The target is a YlxR family protein from Arthrobacter.

Target sequence: MRTCVGCRKRDDQAVLLRLVRDNPDGSNAVVIDDRRRLSGRGAWLHPTPACLEQALKRGAFNRAFRGQVDSREVEDRLHTLKEASLRSHPKETVPPESGSEN

Starting nanobody, numbered sequentially along the chain: QVQLQESGGGLEQPGGSLRLSCATSGVILETSIVGWYRQAPGKQRELVATFGPLDITNYADFVEGRFTISRDNAKNTVYLQMNGLRPEDTAVYYCHAVVFNLLGVGKPSYWGQGTQVTVSS

All structures and effects on binding here are computed rather than measured, and reflect how a structure prediction model judges each interface.

## Candidate 1: positions 54 and 100

Replacing the binder's Leu54 with Arg in CDR2 and Phe100 with Tyr in CDR3 makes predicted affinity far lower. In the parent, Leu54 rests against target Arg77 and Leu81, and Phe100 against target His46, Pro47 and Thr48. The candidate has no reliable pose. Charge repulsion from target Arg77 may contribute, but the two replacements cannot be separated.

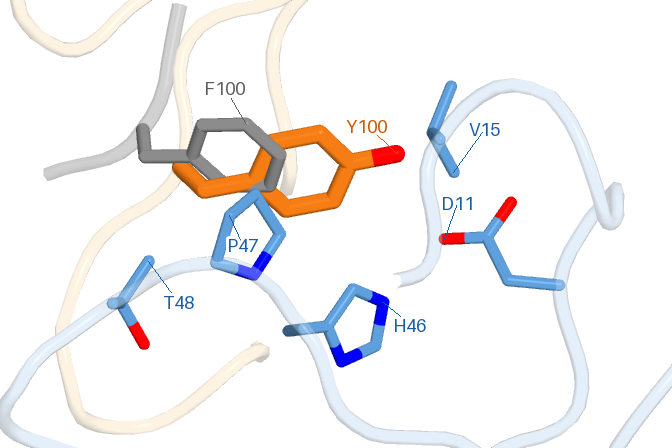
Phe100 to Tyr, overlaid on the parent's pose near target His46, Pro47 and Thr48, with the old side chain gray, the new one orange and target residues blue. The close-ups each come from a single predicted structure, whose polar contacts are dashed; the text counts only contacts that most of the models share.

## Candidate 2: position 33

Ile33 to Thr, in CDR1, leaves the prediction about level, so the parent stays. The pose shifts, but Thr meets target Val15 as Ile did. Both side chains branch at the beta carbon, and the smaller one seems sufficient.

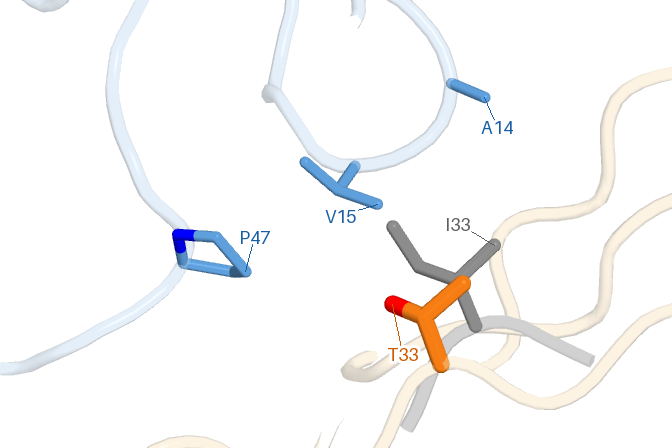
Ile33 to Thr, with target Ala14, Val15 and Pro47.

## Candidate 3: position 102

With Leu102 to Phe in CDR3, the nanobody is about as likely to bind, by the model, and the parent is kept. Leu only grazes target Ala50 and Ser85, whereas the ring lies against target Thr48, Pro49, Leu81, Lys82 and Ser85. The broader contact brings no evident benefit.

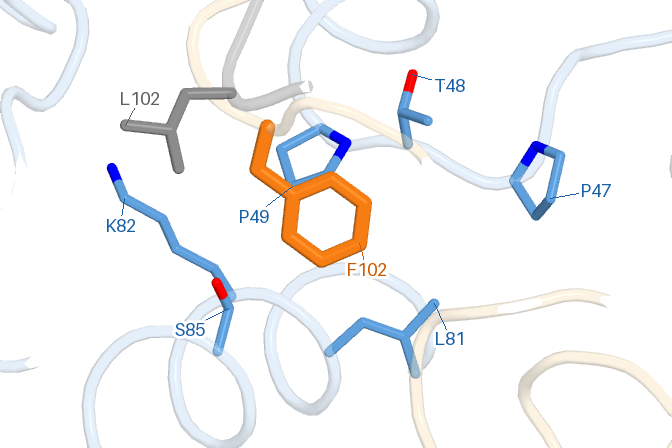
Leu102 to Phe, with target Thr48, Pro49, Leu81, Lys82 and Ser85.

## Candidate 4: positions 56 and 105

Ile56 to Ser in CDR2, together with Val105 to Thr in CDR3, comes out behind in the prediction. The parent's Ile56 leans on target Asp34, while Val105 has no lasting contact. Lost packing at position 56 is a plausible cause, though the candidate has no dependable pose and neither replacement is tested alone.

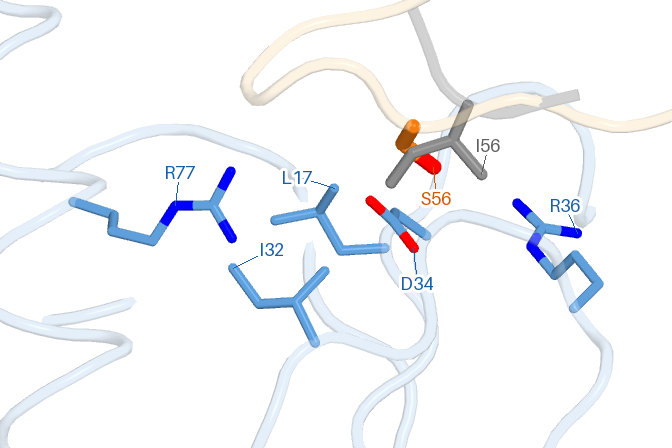
Ile56 to Ser, with target Ile32, Asp34 and Arg36.

## Candidate 5: position 107

Predicted affinity is higher with Lys107 to Arg in CDR3, and this candidate becomes the parent. Arg keeps the salt bridge that Lys made to target Asp11 and also packs against that residue. Its flat guanidinium group can engage both oxygens of a carboxylate, which may explain the gain.

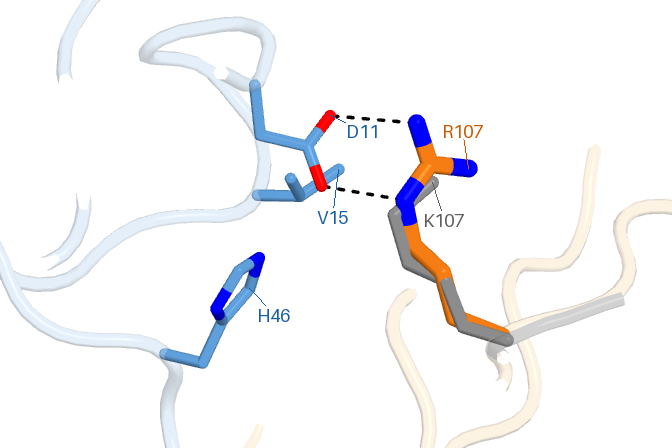
Lys107 to Arg, with target Asp11, Val15 and His46.

## Candidate 6: position 103

Leu103 to Asp, also in CDR3, comes out ahead in the prediction and is carried forward. Leu had no steady partner, and Asp only brushes target Ala50. Elsewhere, the binder's Val98 now meets target Val15. The benefit may be indirect, with a charged group better suited to an apparently exposed spot and the loop settling differently.

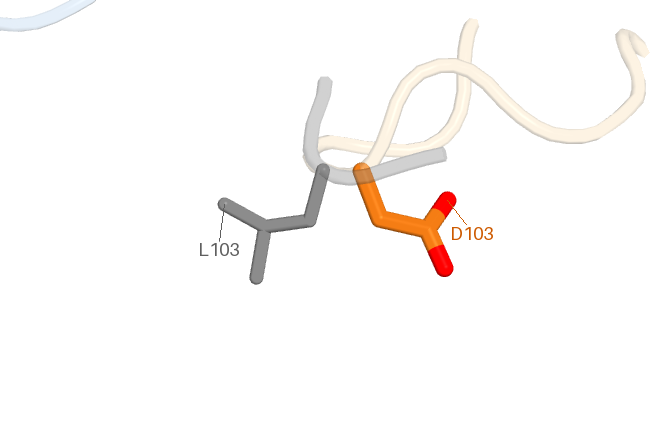
Leu103 to Asp, with no target residue near enough to draw.

## Candidate 7: position 54

Leu54 to Asp makes the nanobody much less likely to bind, by the model, and is dropped. Leu's packing against target Arg77 and Leu81 gives way to an uncertain pose. Although Asp could in principle pair with that arginine, the site probably needs a nonpolar side chain against the target's helix.

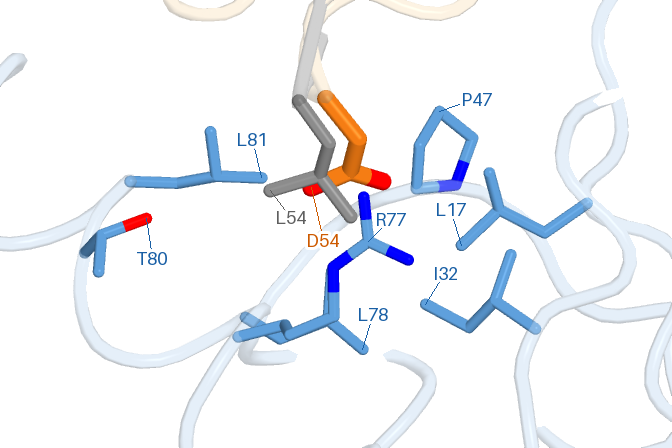
Leu54 to Asp, overlaid on the parent's pose near target Arg77, Leu78 and Leu81.

## Candidate 8: positions 33 and 105

Combining Ile33 to Thr with Val105 to Thr gives higher predicted affinity, and both enter the parent. Thr33 keeps the contact with target Val15, and Thr105 lightly touches target Lys9, where Val had no regular partner. These small differences do not explain the gain. Ile33 to Thr was neutral in an earlier parent, but Val105 to Thr has not been tested alone, so the credit stays with the pair.

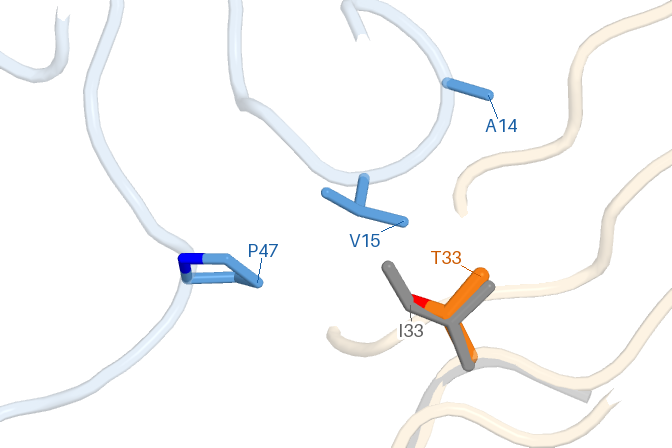
Ile33 to Thr, with target Ala14, Val15 and Pro47.

## Candidate 9: positions 102 and 103

Leu102 to Arg with Asp103 to Arg falls far behind in the prediction, and neither is kept. The parent's residues only skim the target, Leu102 at Ala50 and Ser85 and Asp103 at Ala50, yet the candidate has no settled pose. Added positive charge may be unwelcome on this arginine-rich target, though the share of each replacement is unknown.

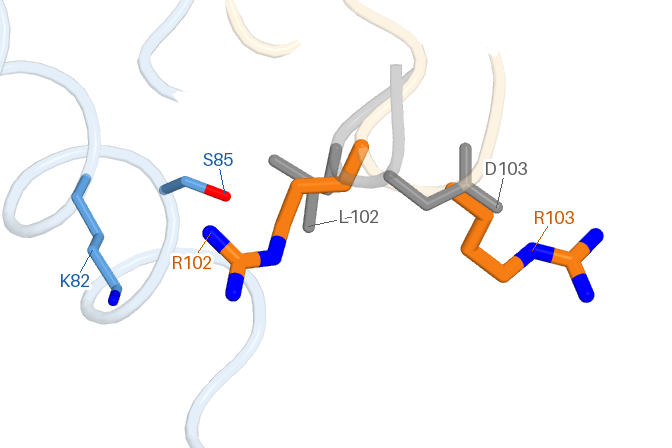
Leu102 to Arg and Asp103 to Arg, overlaid on the parent's pose near target Lys82 and Ser85.

## Candidate 10: position 54

For Leu54 to Phe, predicted affinity is much lower, so Leu stays. The ring retains target Arg77 and Leu81 and also reaches target Leu17, Ile32 and Leu78, while the binder's Phe100 picks up target Val15. These contacts look favorable and do not account for the loss. Given the result with Asp, the site may select for Leu's size and shape as well as its nonpolar character.

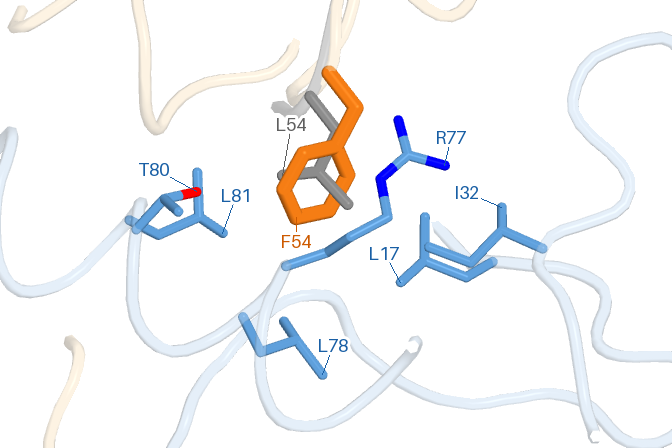
Leu54 to Phe, with target Leu17, Ile32, Arg77, Leu78 and Leu81.

## Candidate 11: positions 98 and 103

A candidate carrying Val98 to Thr and Asp103 to Trp, both in CDR3, is far less likely to bind, by the model, and is set aside. Thr98 still meets target Val15, while Trp103 trades Asp's light touch on target Ala50 for target Val94 and Pro95, near the chain's end. The binder's Thr105 gains target Cys7, and its Arg107 forms hydrogen bonds to target His46 and the backbone of target Arg10. The loop seems to sit differently, but the contacts do not show why it fares worse or which replacement is responsible.

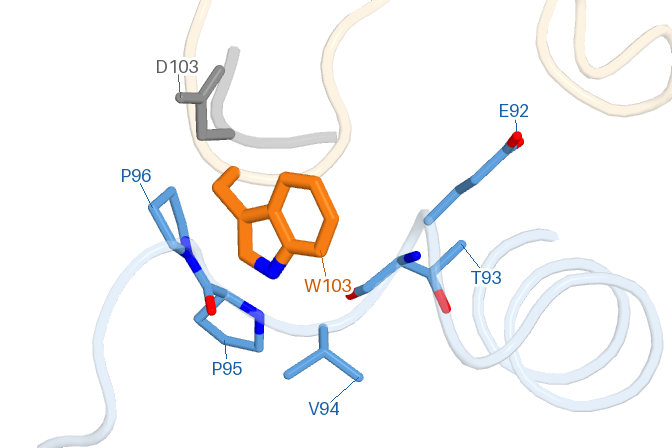
Asp103 to Trp, with target Val94, Pro95 and Pro96.

## Candidate 12: position 53

Pro53 to Leu, in CDR2, lowers predicted affinity sharply and is not retained. Pro fits against target Pro47 and Leu81, whereas Leu yields no trustworthy pose. Proline's compact ring restricts the backbone, so it may both fill this spot and hold the neighboring Leu54 in place.

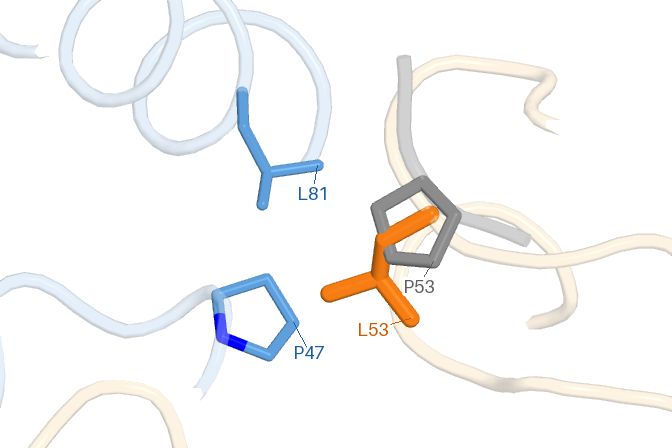
Pro53 to Leu, with target Pro47 and Leu81.

## Candidate 13: position 98

The prediction puts Val98 to Met far behind the parent, which stays. Met still contacts target Val15, and the binder's Leu54 and Arg107 add packing against target Leu17 and Asp11, respectively. The contacts leave the loss unexplained, though a long, flexible side chain may support the base of CDR3 less well than Val.

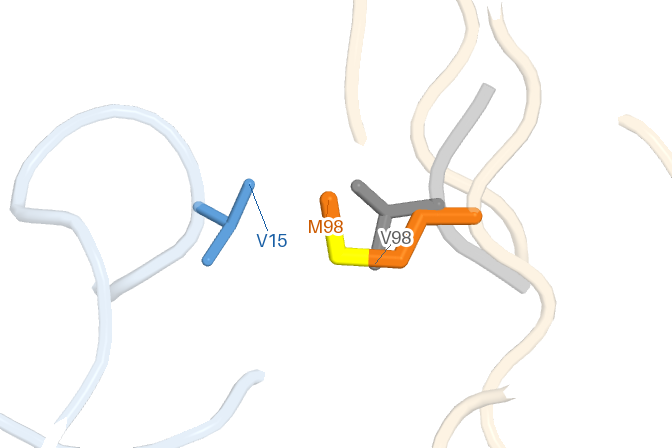
Val98 to Met, with target Val15.

## Candidate 14: position 107

Arg107 to Leu is less likely to bind, by the model, so Arg remains. The salt bridge to target Asp11 disappears, and Leu finds no stable contact in its place. Since both Lys and Arg form that bridge, positive charge appears to be what matters here.

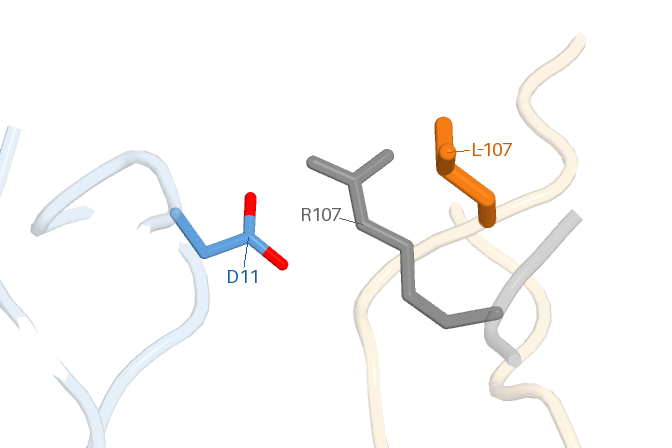
Arg107 to Leu, with target Asp11.

## Candidate 15: position 28

Predicted affinity is essentially unchanged by Ile28 to Thr in CDR1, and the parent keeps Ile. Ile lies against target Ser88 and His89, while Thr just reaches target Ser88. Giving up this packing at no clear cost suggests that it contributes little.

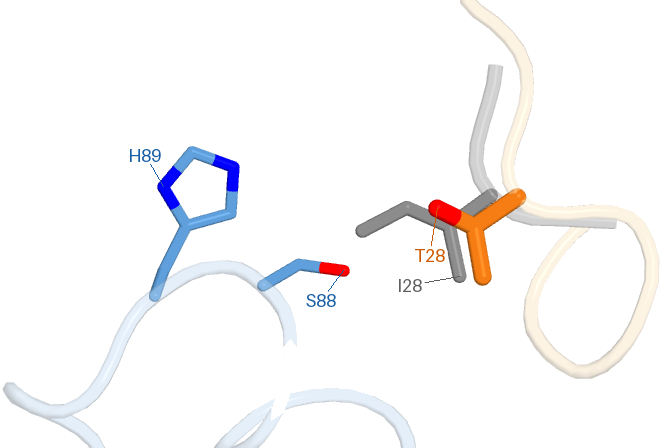
Ile28 to Thr, with target Ser88 and His89.

## Candidate 16: positions 33 and 54

Thr33 to Ser plus Leu54 to Phe comes out well behind in the prediction and is discarded. Ser only grazes target Ala14 and Val15, loosening Thr's contact with the latter. Phe54 again extends to target Leu17, Ile32 and Leu78, and the binder's Phe100 again gains target Val15. Leu54 to Phe alone causes a large loss in this parent, so Ser's own effect cannot be read.

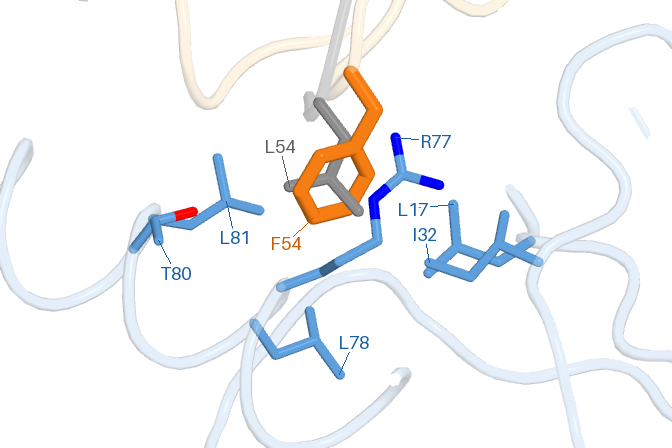
Leu54 to Phe, with target Leu17, Ile32, Arg77, Leu78 and Leu81.

## Candidate 17: positions 50 and 58

With Thr50 to Val and Asn58 to Asp in CDR2, predicted affinity is far lower, and the parent stands. Val50 firms up a faint contact with target Ala14. Asp58 forms a salt bridge with target Arg36, where Asn only brushed target Ala14 and Arg36. The binder also gains a backbone hydrogen bond from Leu54 to target Arg77, and packing of Phe100 on target Val15 and Leu102 on target Ser85. None of this explains the loss, which cannot be assigned to either replacement.

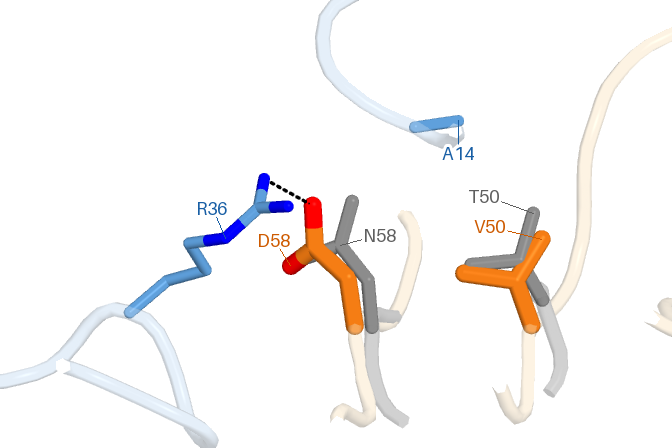
Thr50 to Val and Asn58 to Asp, with target Ala14 and Arg36.

## The final design and the target's preferences

The best design is candidate 8, which carries Ile33 to Thr, Leu103 to Asp, Val105 to Thr and Lys107 to Arg. Its interface is modelled with confidence, and its predicted affinity is far higher than the starting nanobody's.

Final sequence: QVQLQESGGGLEQPGGSLRLSCATSGVILETSTVGWYRQAPGKQRELVATFGPLDITNYADFVEGRFTISRDNAKNTVYLQMNGLRPEDTAVYYCHAVVFNLDGTGRPSYWGQGTQVTVSS

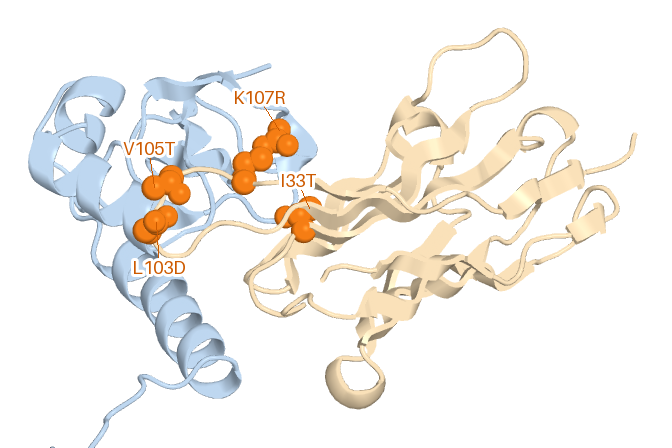
The final complex, with the target pale blue, the binder pale orange and side chains that differ from the start as orange spheres.

The predictions favor compact, nonpolar packing from CDR2, with Pro53 against target Pro47 and Leu81, and Leu54 against target Arg77 and Leu81. Leu at 53, and Asp or Phe at 54, each carry a large penalty. In CDR3, they favor Val over Met at 98, beside target Val15, and a positive charge at 107 for target Asp11, preferably Arg. The binder's Ile56 on target Asp34 and Phe100 on target Pro47 and Thr48 are worth keeping, although each was replaced only as part of a pair.

CDR1 appears more tolerant, accepting Ile or Thr at 28 and 33. Its Glu30 and Thr31, which touch target Ala84 and Leu81, are untested. At the edge of the interface, the model prefers Asp to Leu at 103 and favors Thr105 in combination with Thr33, while arginines at both 102 and 103 are best avoided. Extra contact alone is a poor guide on this target, since larger side chains that reach more of its surface repeatedly fail to improve the prediction.